Fitting a helical minibinder to a PqiC family protein

A binder for this site on a PqiC family protein from Vibrio taketomensis has a mixed surface to satisfy. Tyrosines and aliphatic side chains lie beside loops that expose polar backbone and charged groups. The chemical problem is to cover the greasy parts without stranding polar atoms that were content in water.

The target sequence: MRYILMVCCLALVACSSQPTSNNQQYLLPDSEQAIVASSKAPLLVIDVELAQYLDVDGIVYRVSDSEVIEAKQNQWAMDLRRQLQNQIVAQLKAKQTQYWPVQLNNALKTQDSDSLVVNIERFNGSYTGDAQVSGEWMLISPEGKIHQVQTFNYAVPLDNEGYAALVKAMSEGLQMVTDEISASF

The starting binder, 93 residues long: QSLIAELLDEFLANLNYDSSPPLAAEIFKMADDGNKEEAKAAAELVLKKIDEARAEYKKKKVSDEEREEAEKEFRRIRQMFKMLLDFIDEDDD

In silico complex, binder last:
Amino acid sequence: MRYILMVCCLALVACSSQPTSNNQQYLLPDSEQAIVASSKAPLLVIDVELAQYLDVDGIVYRVSDSEVIEAKQNQWAMDLRRQLQNQIVAQLKAKQTQYWPVQLNNALKTQDSDSLVVNIERFNGSYTGDAQVSGEWMLISPEGKIHQVQTFNYAVPLDNEGYAALVKAMSEGLQMVTDEISASF
Amino acid sequence: QSLIAELLDEFLANLNYDSSPPLAAEIFKMADDGNKEEAKAAAELVLKKIDEARAEYKKKKVSDEEREEAEKEFRRIRQMFKMLLDFIDEDDD
């Protein structure tokens, strides 16, 4: 009886020792670069499209040539598509002067403006030890004429361990994409 | 000899990036196939061997440039297997 009570007390202490279901949440880091774009320049409507497997709450990791997994306890704090739109708008405002970038919304669908469509095919960690950022972008006139199409395929090594380092490396890959886009204008 | 044993032997003989991705993929596959404890043990062994090699390398008298390059390589391979272990642990229900 005395040992059963001690075991029960130990079990209660173990149960109360914080079952921590920690869901860590991540944002892509903001660029602190100064805006160089002019609000009087022609609008550029930014439209990000995400491969279906990336349209999930968790950070995605490639475990082989044909397989991915989604992190269960390390998730995007905000919808990844929306984060990418926000980041591309902000980065292009800091990197070029030909356009005033704006994110796509229903009010802007009727504007007579060029569009930048960015198809994200990879935005993930990988068993190869890098962050993968790949896809294509298209510069499109309001009439639907494609002015430019460019593929991108960046692999960024992590400089530290953990999911925060992975997010940083994916953000660095995104900066390479917007560097390329801004240079092509 | 099993594929994972072969890949582990290759990695332990080299302790470099080139031998790392095939081993990492096979450990992920082992965990995904339901052998999580074996996969954890393999990842932990790899991390231990990396840390041991890193400590032994610190004893070498090499140029600052060589030391920096070696440290980069150790960090690169270590983060791969640490991330692998973290994913396996996170998926533990």

Everything said here about structures and binding comes from computational prediction, with nothing measured.

At the start, the binder engaged through its second and fourth helices. From helix 2, Pro21 and Ala25 rested on the target's Tyr127, while Phe28 reached the strand residues Tyr61, Val63 and Ile69. From helix 4, Met83 and Phe87 lay against the target's Tyr61 and Tyr163, with polar contacts to either side. A script chose the edits, and each trial was built on and compared with the best design so far, the incumbent.

The first trial, M83L, raised predicted affinity sharply. Methionine had touched the target's Tyr61, Gly162, Tyr163 and Leu166, whereas leucine kept only Tyr61. Nearby, the binder's Asp86 gained packing and a backbone hydrogen bond with Tyr163, although Phe28 and Glu90 gave up some contacts. The shorter, branched side chain may have let helix 4 settle more favorably. This design became the incumbent.

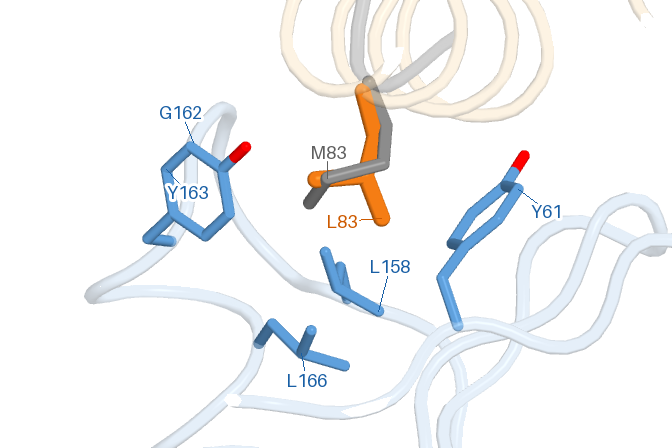
M83L near target Tyr61, Tyr163 and Leu166, with the old binder laid onto the new pose; the old side chain is gray, the new one orange and target residues blue. The close-ups each come from a single predicted structure, whose polar contacts are dashed; the text goes by what most predictions agree on, which may be fewer bonds.

A24F, in helix 2, was expected to hurt. Alanine had only grazed the target's Tyr127, and the new ring lay against both Tyr61 and Tyr127. However, the binder's Ala25 lost Tyr127 and Asp86 lost Tyr163, suggesting that the bulk disturbed the neighboring fit. Alanine stayed.

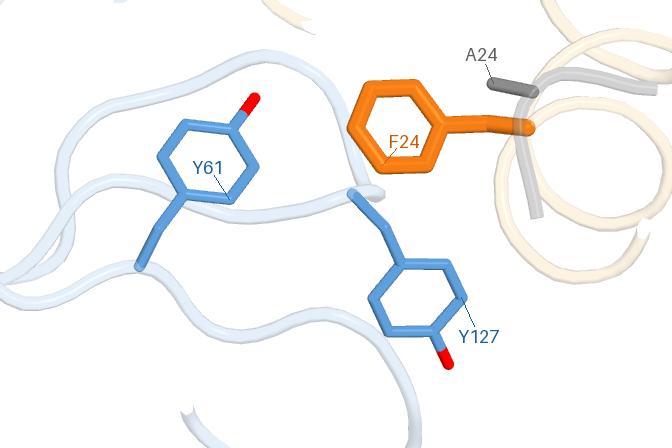
A24F with target Tyr61 and Tyr127.

With L45Y, predicted affinity was essentially unchanged. Neither side chain at this helix 3 position made lasting contact with the target, and leucine was retained.

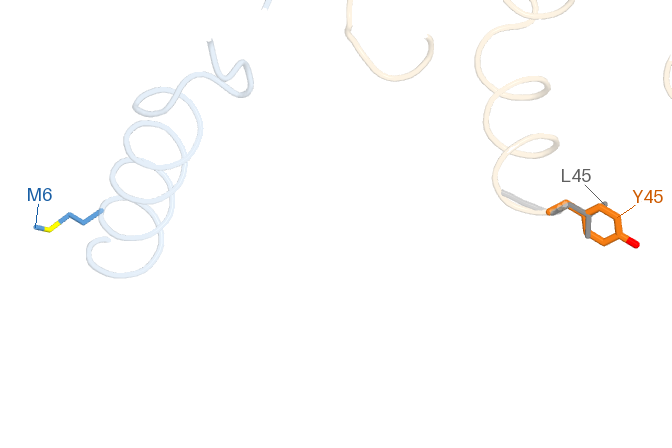
L45Y with target Met6.

F28Y scored about level with the incumbent. Both rings covered the target's Val63 and Ile69, so the added hydroxyl appeared tolerable but unproductive. The binder's Leu84 picked up Tyr61 without evident benefit, and the edit was dropped.

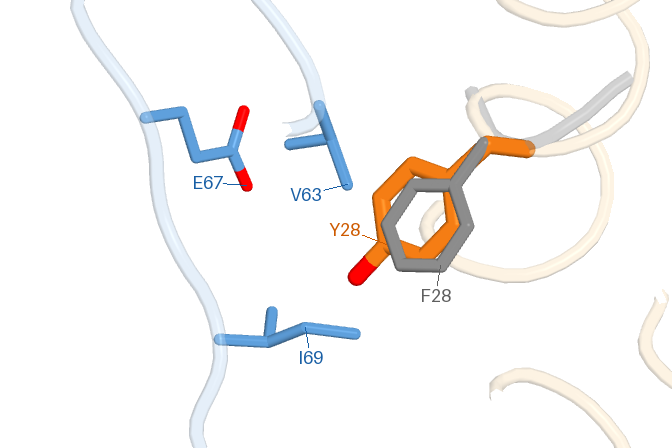
F28Y with target Val63, Glu67 and Ile69.

D89E was expected to make little difference. This helix 4 position kept its charge and stayed clear of the target. Next door, the binder's Glu90 gained hydrogen bonds to the target's Asn74 and Tyr163 and lost packing on Lys72, but the incumbent stood.

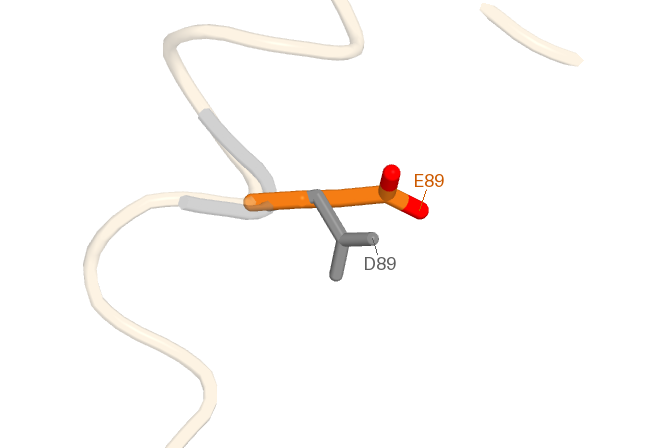
D89E, with no target residue near enough to draw.

S19A + F28Y + Q79A + L83M scored far below the incumbent. Position 19 was out of contact, and Tyr28 sat much as before. Ala79 could not make glutamine's hydrogen bond to the backbone of the target's Gly129. Methionine regained the target's Gly162 and Tyr163, while the binder's Asp86 lost Tyr163. That reversal of the first trial makes L83M the likeliest culprit, though the other edits may have contributed.

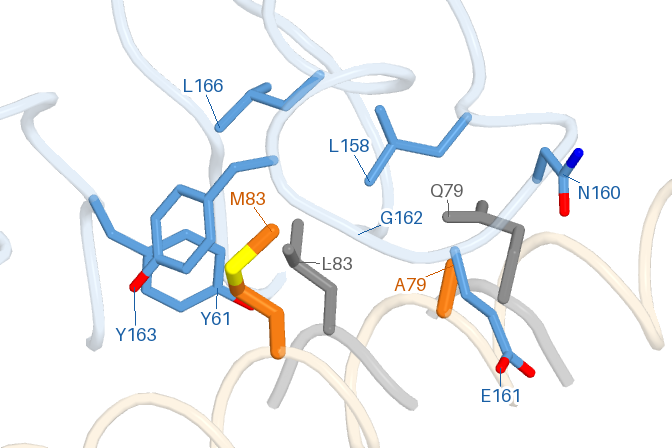
L83M and Q79A with target Tyr61, Leu158, Glu161, Gly162 and Tyr163.

Predicted affinity fell with M80Q, in helix 4. Glutamine preserved methionine's packing on the target's Thr128 and Gly129 and added a hydrogen bond to the backbone of Tyr127. The contacts do not explain the decline, although an amide costs more than a thioether to remove from water. The edit was set aside.

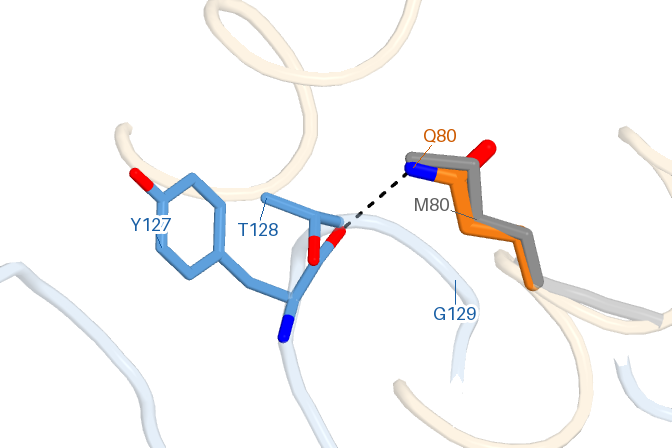
M80Q with target Tyr127, Thr128 and Gly129.

L8F + A25G + F28G + E90I gave a design expected to be a much weaker binder. Position 8, in helix 1, made no steady contact. The glycines stripped away packing on the target's Tyr127, Val63 and Ile69, and may also have loosened helix 2. Ile90 could not replace glutamate's hydrogen bonds to the backbone of the target's Lys72 and Gln73, and the binder's Asp91 lost its salt bridge to Lys72. With losses on both helices, no single edit could be blamed.

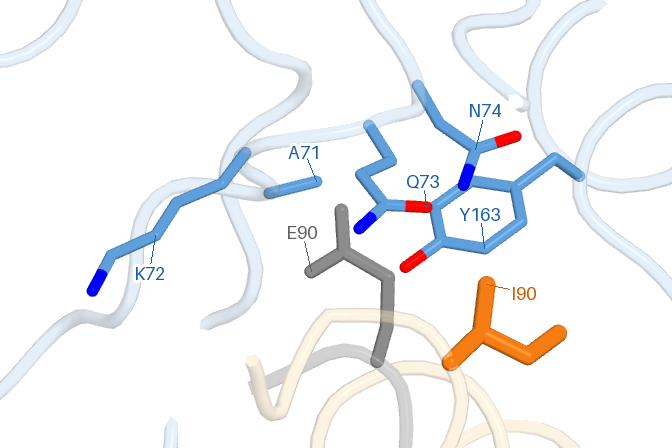
E90I with target Ala71, Lys72, Gln73 and Asn74.

Q1S left predicted affinity about where it was. The binder's N-terminal residue did not engage the target in either form, so glutamine remained.

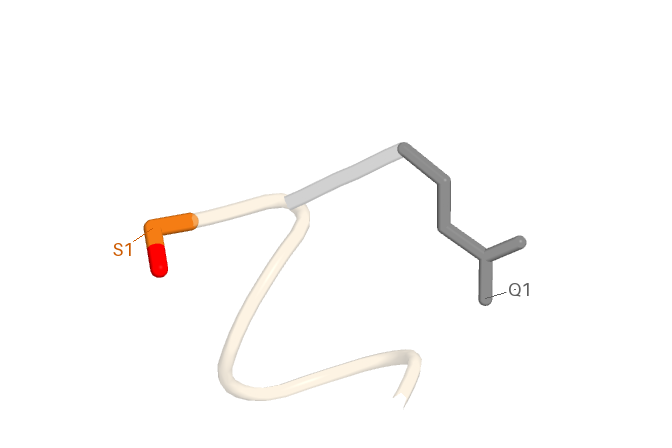
Q1S, with the old binder laid onto the new pose and no target residue near enough to draw.

P21E was expected to hurt badly. Proline had sat against the target's Tyr127 and Thr128, but the variant could not be placed with confidence, leaving its contacts unknown. A flexible, charged side chain was plausibly a poor substitute for a compact nonpolar ring.

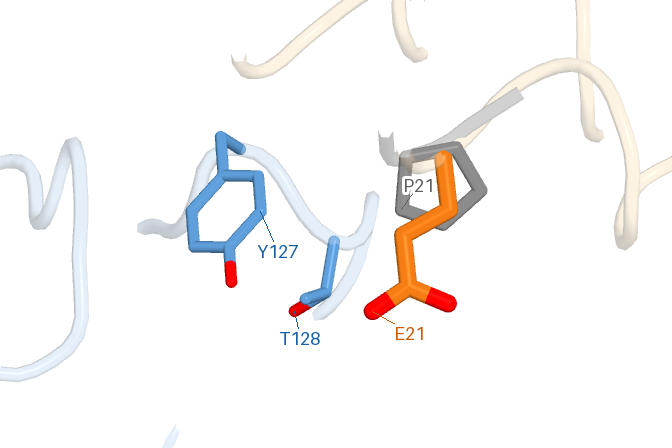
P21E laid onto the earlier design's pose, with target Tyr127 and Thr128.

R76K + Q79A + M80Q + D91Y scored above the incumbent. Lys76 lay against the target's Pro157, where arginine had found no steady partner. Ala79 gave up Gly129 and Leu158 but still touched Glu161, and Gln80 hydrogen-bonded to the backbone of Tyr127. In the binder's tail, Tyr91 traded a salt bridge with Lys72 for packing on Ile69. The binder's Tyr17 also gained the target's Gly129 and Pro157, while Ala24 closed on Tyr127.

Since M80Q had scored lower alone, either its companions outweighed it or they gave it a more suitable setting. None could be credited individually, and all four went forward in the new incumbent.

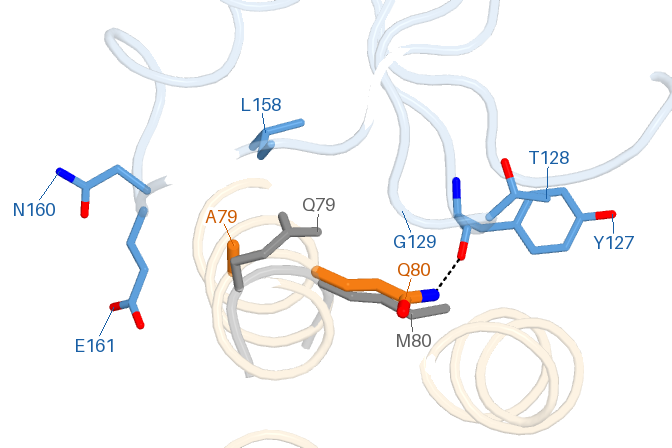
Q79A and M80Q with target Tyr127, Gly129, Leu158 and Glu161.

Predicted affinity dropped with A5Q + P21E + R78Y + F87I. Position 5 stayed off the interface. Glu21 left the target's Tyr127 and Thr128, Tyr78 forfeited arginine's salt bridge to Glu161, and the smaller Ile87 no longer reached Ile59 or Leu166. Any of these might have mattered. The binder's Pro22 took up contact with Tyr127, perhaps helping this variant keep a pose despite P21E, but the edits were discarded.

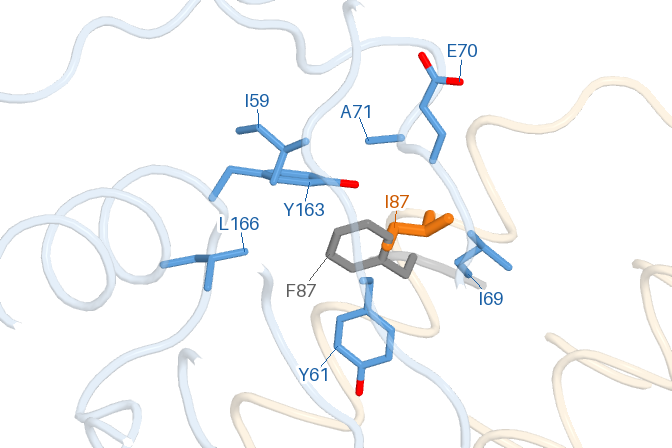
F87I with target Ile59, Tyr61, Ile69, Tyr163 and Leu166.

P21D + R78I + Q80P + F87H scored far below the incumbent, and no reliable pose emerged. On chemical grounds, Asp21 and His87 brought polarity to nonpolar contacts, Ile78 could not pair with the target's Glu161, and Pro80 risked kinking helix 4. Their separate effects were unknown.

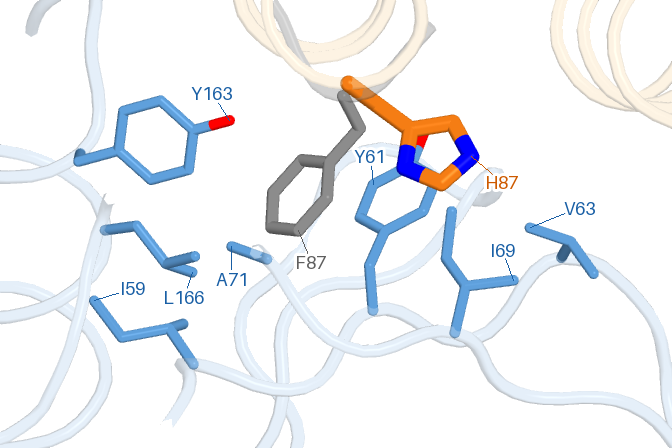
F87H laid onto the earlier design's pose, with target Tyr61, Ile69, Tyr163 and Leu166.

A24F, tried on the newer incumbent, lowered predicted affinity steeply. Where alanine had touched only the target's Tyr127, the ring also reached Tyr61 and Val63. Yet the binder's Ala25 again lost Tyr127, and Tyr17 lost Gly129 and Pro157. A new salt bridge from the binder's Lys76 to the target's Asp130 did not compensate. Both attempts suggested too little room for a ring here.

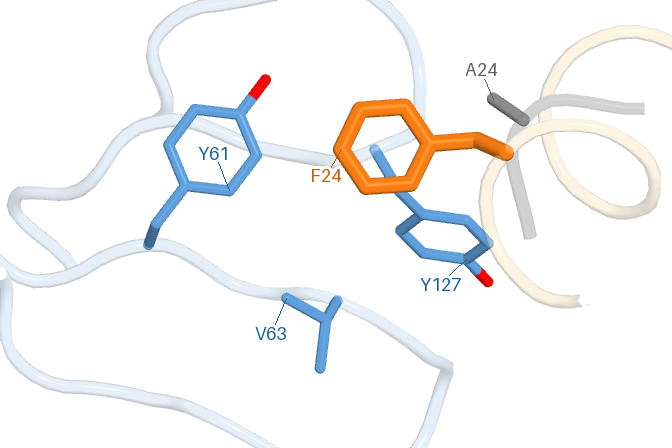
A24F with target Tyr61, Val63 and Tyr127.

P21H + D32F + L83V + F87W was expected to be a far weaker binder. Phe32 removed a negative charge near the target's Glu67, but the set also replaced the proline on Tyr127 and resized the side chains at 83 and 87 that covered Tyr61 and Leu166. The model found no trustworthy placement, so the cause remained open.

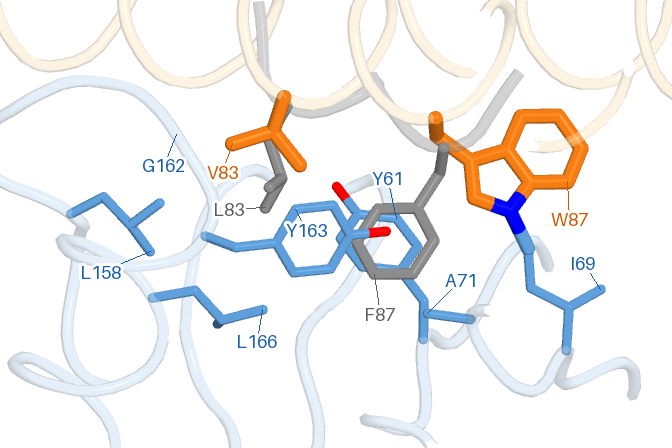
F87W and L83V with target Tyr61, Ile69, Tyr163 and Leu166.

The best design overall came from trial 11 and carried R76K + Q79A + M80Q + M83L + D91Y. It had a confidently predicted interface and scored far above the start.

Its sequence: QSLIAELLDEFLANLNYDSSPPLAAEIFKMADDGNKEEAKAAAELVLKKIDEARAEYKKKKVSDEEREEAEKEFRKIRAQFKLLLDFIDEYDD

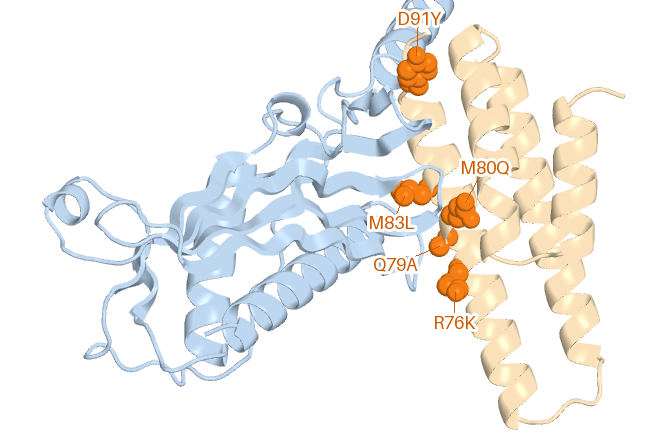
The final complex, with the target pale blue, the binder pale orange and side chains that differ from the start as orange spheres.

The predictions favor a binder that covers the target's Tyr61, Ile69, Tyr163 and Leu166 with well-sized hydrophobic side chains. Leucine over methionine at binder position 83 was the clearest gain, alongside phenylalanine at 87 and either phenylalanine or tyrosine at 28. Against the target's Tyr127, they favor compact residues: Pro21, Ala24 and Ala25.

Around that core, the favored design used Tyr17 and Glu90 to hydrogen-bond with target loop backbone, Arg78 to pair with the target's Glu161, and Asp86 to meet Tyr163, though none was edited alone. Lys76, Ala79, Gln80 and Tyr91 were supported only as a group. The models argue against a bulky ring at 24, replacing the proline at 21 and, less conclusively, glycines in the contact face of helix 2. Extra contacts at an edited residue were a poor guide unless its neighbors kept their fit too.